The target is an HTH domain-containing protein from Marinilabiliaceae.

Target sequence: MYNKDFFNFMSRIHFHKEFHETLEKLSEIIPEKGILDATENELAQQLNTSKDRVRYILNELTKTSTPLAVKKENRYVFDYDPKEIAKAAHARAAMSNMGLSPDDFE

Starting minibinder: SDREERITRFLLAGAFLAHKDGDSETFRFLMRMLNRRVRRLRRRGLASESIERMAAVAAELQAAFDEAERAR

Predicted structure:
């Protein structure tokens, strides 16, 4: 399931403020089930921005450092498990706090 | 560095979700770890613009958490 609040929170952290209006618009057009099936040109029209900005945003959203989206074939999937993300963050922080290597955060 | 930014972002994501789930103990732990990490980066002169932006958002999240705790 798509979590709009989490998407908006994390995208505001990752992206420079000049992208925030566009990302807020994107958050509203992502379907509830989190499967976005649209071309870069279609998204540029819907978001009132350039194809270059759309491509940049989509590439950034799919980076392993950001992972707010996964590209599957010709679609973008925004399906998150909030409990698994919170559990993973807690486990990694606990390992670091107990003197385990920070390199294990990978 | 990119690694420090990834770790800080991950801690912040976990803290946000813990807050939304009502898990106060996990929230406090993750925020403590995040704040310690940011403080360390600042002392070393390694707190990027991205790190500072995350620190500002973390402060907002802490305020929201504190407000929710008072309303309980």

All structures and binding outcomes here are computed predictions, not measurements.

## Step 1: R9H and L17R

Problem: Binder R9 touches target M10 and hydrogen-bonds to target S65's backbone, while binder L17 rests against target F6, P82 and I85. Is the R9H, L17R variant a predicted improvement?

Solution: No, it is a large predicted setback, and the starting design remains the parent sequence. The variant cannot be placed reliably. A charge in L17's hydrophobic surroundings may be costly, though either mutation could be responsible.

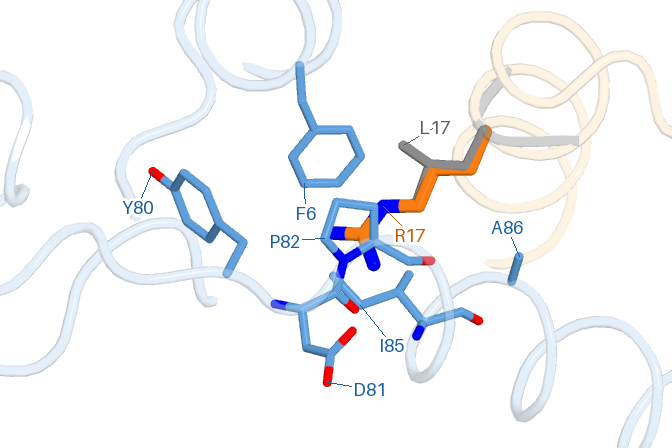
L17R laid onto the earlier pose near target F6, P82 and I85, with the old side chain gray, the new orange and target residues blue. Here and below, any dashes link polar atoms that lie close in one sampled model; only those that persist from model to model count as bonds in the text.

## Step 2: A13P

Problem: Binder A13, in helix 1, lies against target F6 and M10. With A13P, would predicted binding suffer?

Solution: Yes, it would. No trustworthy arrangement emerges. Proline lacks the backbone NH that a helix needs and probably distorts this one.

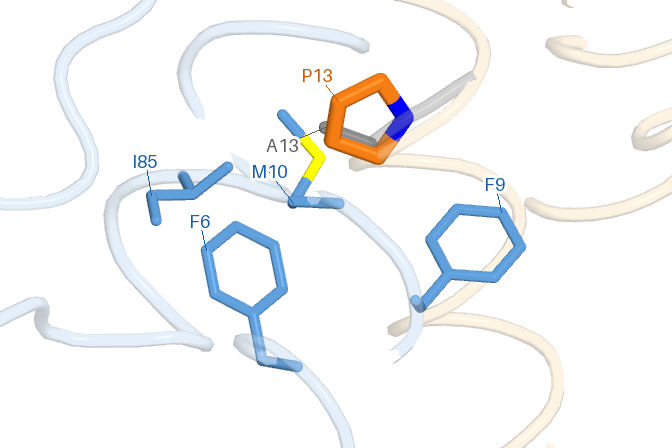
A13P beside target F6, F9 and M10.

## Step 3: F16N and F29W

Problem: Binder F16 meets target D5, F6 and F9, and binder F29 meets target H90, A93, A94 and N97. Are F16N and F29W a predicted gain, loss or wash?

Solution: A loss. The binder docks differently, with its N16 finding no consistent partner and its W29 moving to target F9, M10, K87, A88 and A91. Losing the ring at 16 may release the original pose, or the larger ring at 29 may favor another.

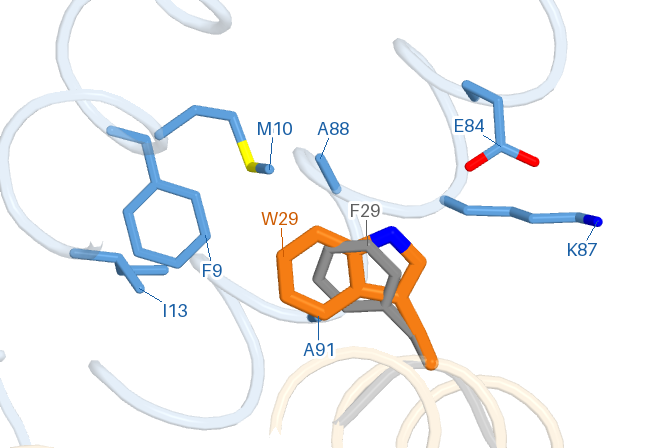
F29W near target F9, M10 and A88, with the old binder laid onto the new pose.

## Step 4: F10D and R37Y

Problem: Binder F10 contacts target A88, A89 and R92, while binder R37, in helix 2, grazes target S96. Do F10D and R37Y improve predicted affinity?

Solution: Yes, predicted affinity improves, and this becomes the parent sequence. In an adjusted pose, binder D10 forms a salt bridge with target R92 and hydrogen bonds with target S65 and T66. Binder Y37 settles against target S96. The polar partners at 10 appear to suit a carboxylate, although the mutations are not separated here.

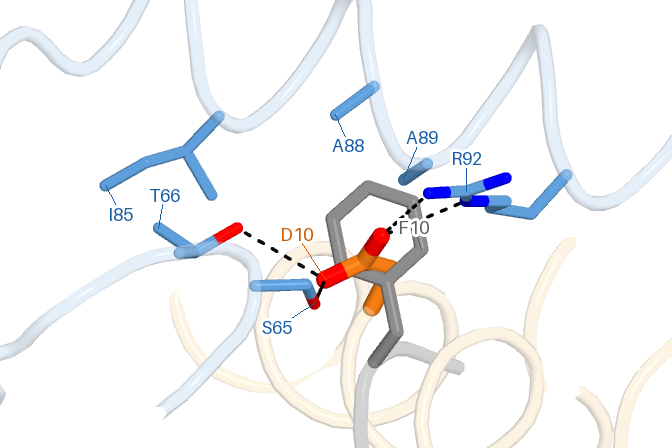
F10D among target S65, T66 and R92.

## Step 5: L30V and Y37D

Problem: Binder L30 touches target A89, and binder Y37 touches target S96. Is the L30V, Y37D variant predicted to bind worse than the parent sequence?

Solution: Yes, it is worse. Binder D37 hydrogen-bonds to target S96, but binder V30 only skims target A89, H90 and A93. The smaller side chains may give up more packing than a hydrogen bond repays.

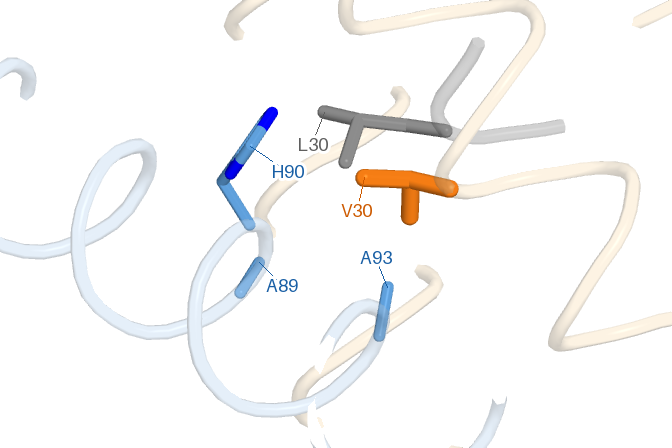
L30V facing target A89, H90 and A93.

## Step 6: L11R and G14I

Problem: Binder L11 lies against target R92 and A93, and binder G14 is just within reach of target I85 and A89. Do L11R and G14I improve predicted binding?

Solution: No, it falls sharply. The binder moves, its R11 merely brushing target L100 and its I14 meeting target A89 and H90. Bulk at 14 may wedge the helix away, and target R92 may repel the arginine.

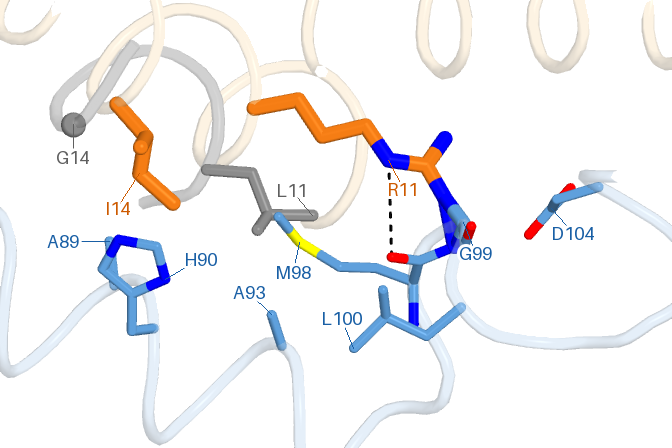
L11R and G14I near target A89, H90 and L100.

## Step 7: A13P

Problem: In the parent sequence from step 4, binder A13 still contacts target F6 and M10. Would A13P hurt predicted binding in this background?

Solution: Yes, severely. Binder P13 keeps both partners, but the binder is displaced and its R6 and I7 lose target S65 and R92, respectively. Helix distortion is again the likely cause.

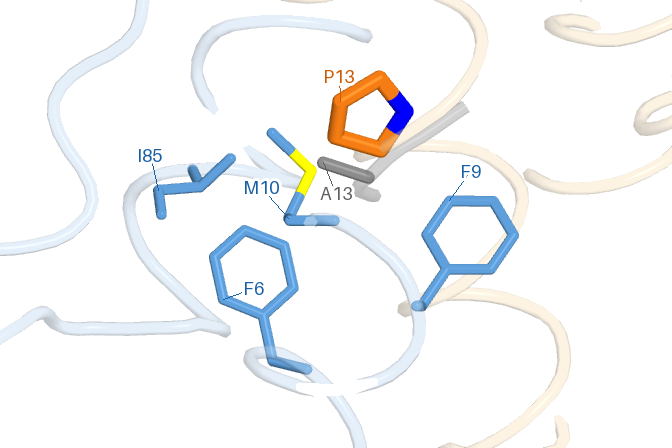
A13P next to target F6 and M10.

## Step 8: L12F and V57R

Problem: Binder L12 and V57, from helices 1 and 3, both touch target F9 and I13. Are L12F and V57R a predicted gain, loss or wash?

Solution: A heavy loss, with no dependable model of the complex. Both replacements are larger and one is charged, so they may crowd this shared hydrophobic patch.

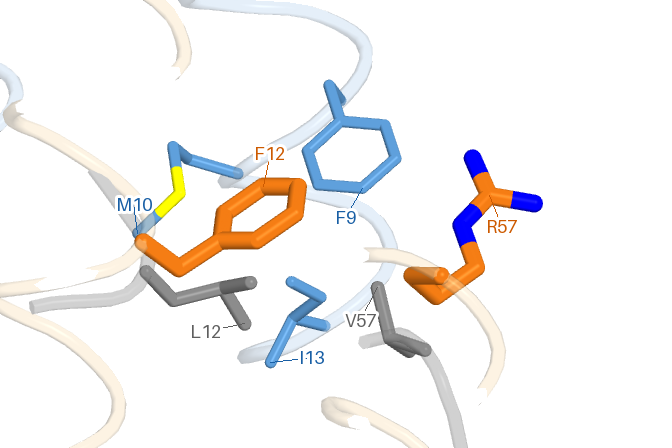
L12F and V57R around target F9 and I13.

## Step 9: D21V and Y37R

Problem: Binder D21 has no regular partner, while binder Y37 contacts target S96. Do D21V and Y37R raise predicted affinity?

Solution: No, predicted affinity drops. In a shifted pose, binder V21 only grazes target P82 and K83, and binder R37 hardly reaches target S96. This hints that tyrosine helped in step 4, though D21V clouds the comparison.

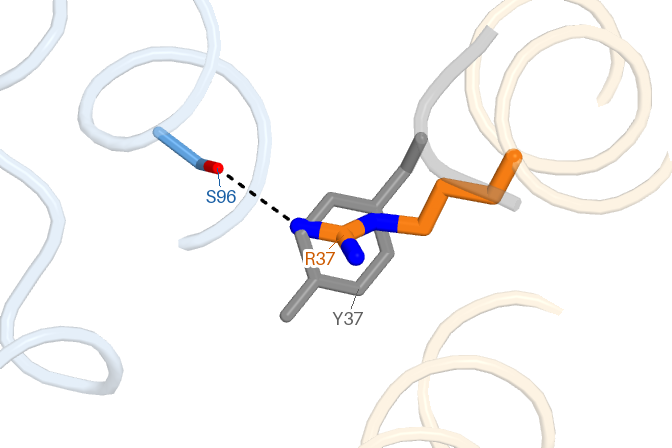
Y37R beside target S96.

## Step 10: D10F and F16W

Problem: Binder D10 engages target S65, T66 and R92, and binder F16 covers target D5, F6 and F9. Is the D10F, F16W variant predicted to bind worse?

Solution: Yes, it is worse. Binder W16 keeps the same partners. Binder F10 touches target P67, I85, A88 and R92, but gives up the salt bridge and hydrogen bonds, which may matter more than the added packing.

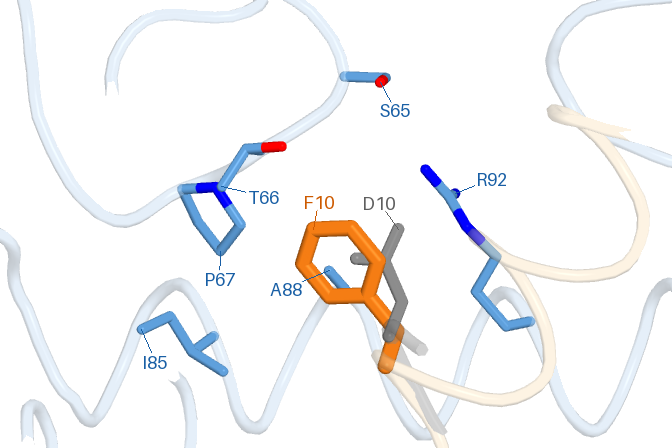
D10F among target S65, T66, P67 and R92.

## Step 11: L11E and A13S

Problem: Binder L11 meets target R92 and A93, and binder A13 meets target F6 and M10. Are L11E and A13S a predicted improvement?

Solution: No, they are a setback. The binder slides, its E11 scarcely touching target A93 and its S13 retaining only target M10. Even an acid fails to hold target R92 from position 11, suggesting that nonpolar contact matters more than charge there.

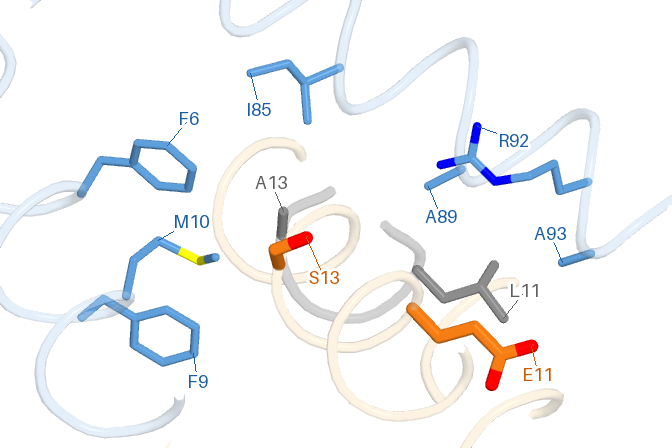
A13S and L11E near target M10, R92 and A93.

## Step 12: F16W

Problem: Binder F16 sits against target D5, F6 and F9. Would predicted binding suffer from F16W alone?

Solution: No, it would improve, making this the parent sequence. Binder W16 has the same partners, perhaps covering them more fully with its larger ring, although binder Y37 loses target S96. Since F16W helps alone, the loss in step 10 points to D10F.

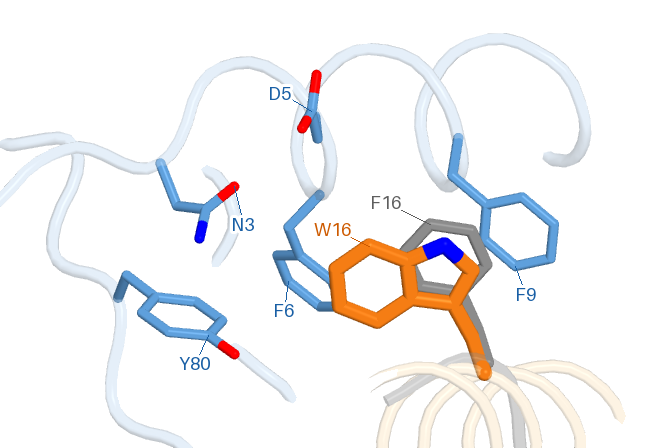
F16W against target D5, F6 and F9.

## Step 13: L11K and L30D

Problem: Binder L11 contacts target R92 and A93, and binder L30 contacts target A89. Are L11K and L30D a predicted gain, loss or wash?

Solution: A large loss. Binder K11 touches target A93 and hydrogen-bonds to target N97, while binder D30 hydrogen-bonds to target H90. These bonds probably cannot repay the cost of bringing charges against an alanine-rich surface.

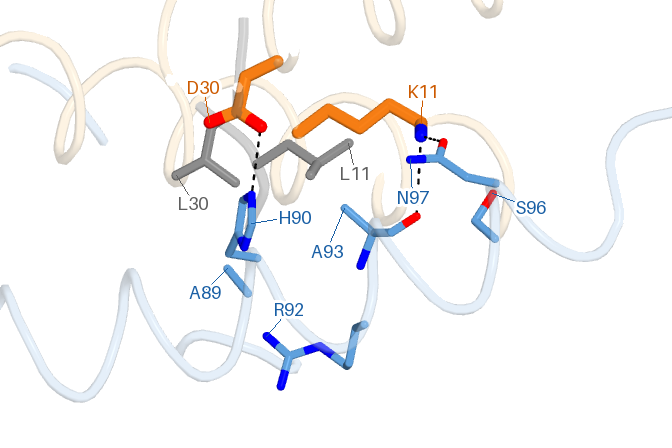
L11K and L30D along target A89, H90, A93 and N97.

## Step 14: G14P and F29I

Problem: Binder G14 lightly contacts target I85 and A89, and binder F29 rests on target A93. Do G14P and F29I improve predicted affinity?

Solution: No, predicted affinity drops steeply. Binder P14 meets target A89 and binder I29 keeps target A93, but the binder moves and its I7 and L11 lose target R92. Proline may disturb helix 1, and, as in step 6, there may be little room at 14.

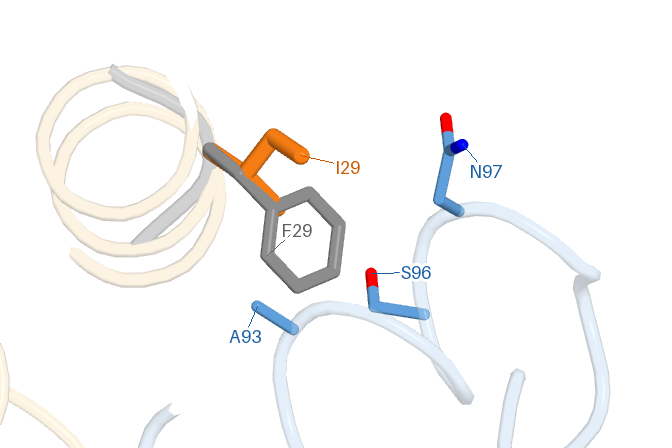
F29I near target A93, S96 and N97, with the old binder laid onto the new pose.

## Step 15: R9E and T26A

Problem: Binder R9 now touches target M10 and I13, while binder T26 just brushes target H90. Is the R9E, T26A variant predicted to bind worse?

Solution: No, it is better and becomes the parent sequence. Binder E9 contacts target M10, T64 and S65, hydrogen-bonding to the S65 backbone. Binder A26 has no lasting contact, but binder L30 gains target H90. Glutamate may fit the loop better, or alanine may let helix 2 settle.

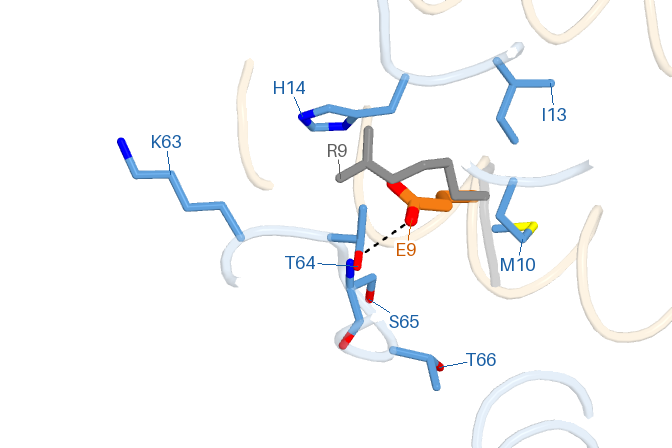
R9E beside target M10, T64 and S65.

## Step 16: E4D

Problem: Binder E4 makes no consistent contact with the target. Is E4D a predicted improvement?

Solution: No, it is on par, and the parent sequence stays. Binder D4 is also unengaged, so shortening the acid probably matters little.

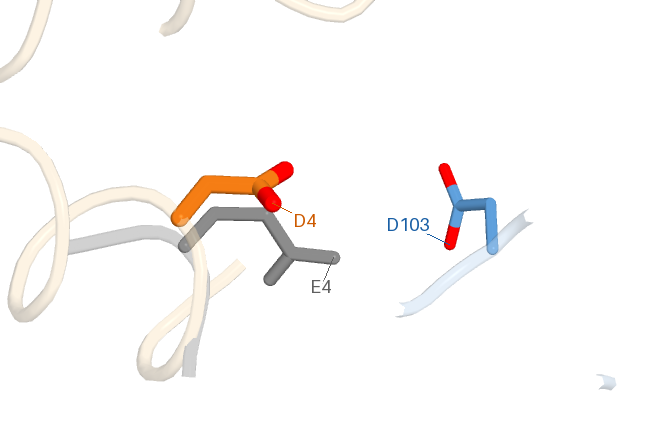
E4D with target D103.

## Step 17: R6N and L11W

Problem: Binder R6 touches target S65, and binder L11 touches target R92 and A93. Would R6N and L11W harm predicted binding?

Solution: Yes, greatly. Binder N6 keeps target S65, and binder W11 spreads over target A89, A93 and S96, but binder E9 loses its hydrogen bond to target S65. Tryptophan may be too bulky here, though R6N could share the blame.

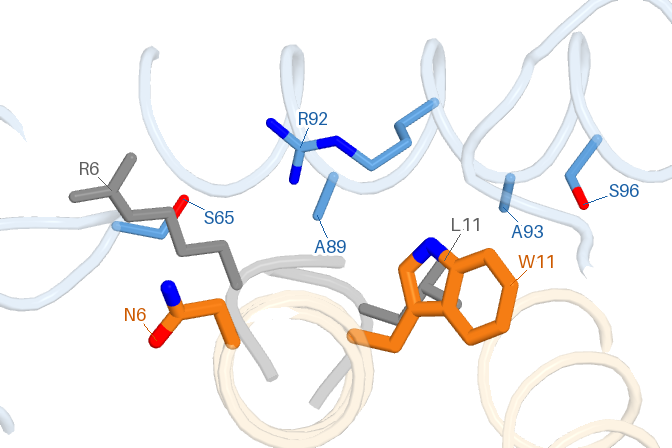
L11W and R6N near target S65, A89, A93 and S96.

## Step 18: E4I

Problem: Binder E4 still lacks a steady partner. Is E4I a predicted gain, loss or wash?

Solution: A wash, so it is not kept. Binder I4 reaches target D104, while binder E9 trades its hydrogen bond to target S65 for one to target H14. Position 4 seems peripheral, and position 9 appears to have alternative partners.

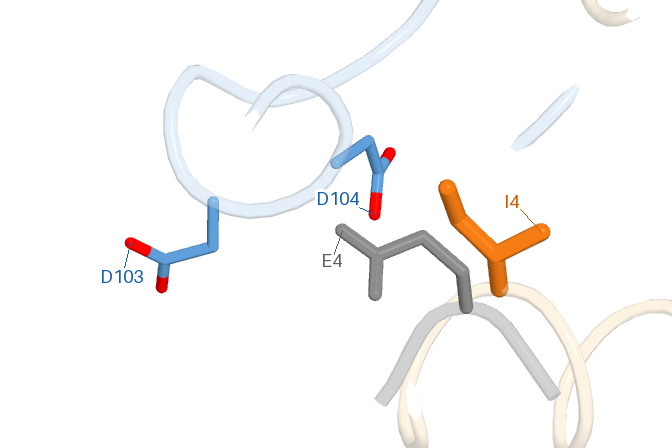
E4I near target D103 and D104.

## What this target wants

The best design comes from step 15. It carries R9E, F10D, F16W, T26A and R37Y, and is predicted to bind far better than the start, with a confidently modelled interface.

Final sequence: SDREERITEDLLAGAWLAHKDGDSEAFRFLMRMLNRYVRRLRRRGLASESIERMAAVAAELQAAFDEAERAR

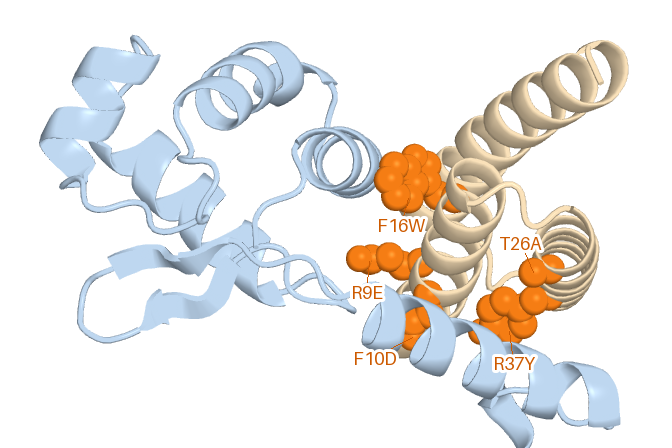
The final complex, with the target pale blue, the binder pale orange and side chains that differ from the start as orange spheres.

The predictions favor an unbroken helix 1 that combines hydrophobic packing with well-placed acids. Tryptophan at binder 16 covers target D5, F6 and F9, and aspartate at 10 pairs with target R92 and S65. These two choices have the clearest support. Glutamate at 9, beside the target's T64 and S65, helps in combination with T26A. Tyrosine at 37 is retained but has no steady contact in the final complex.

Elsewhere, the predictions favor keeping nonpolar side chains: binder L12 and V57 against target F9 and I13, binder L17 against target P82 and I85, and binder L11, F29 and L30 along the target helix from A89 to A93. Binder positions 13 and 14 seem best left small, while position 4 tolerates change.

The predictions disfavor proline in the middle of helix 1, charges at the nonpolar positions, and extra bulk at 11, 12 or 14. Apart from A13P, those warnings rest on paired mutations, so the blame for any single one remains uncertain.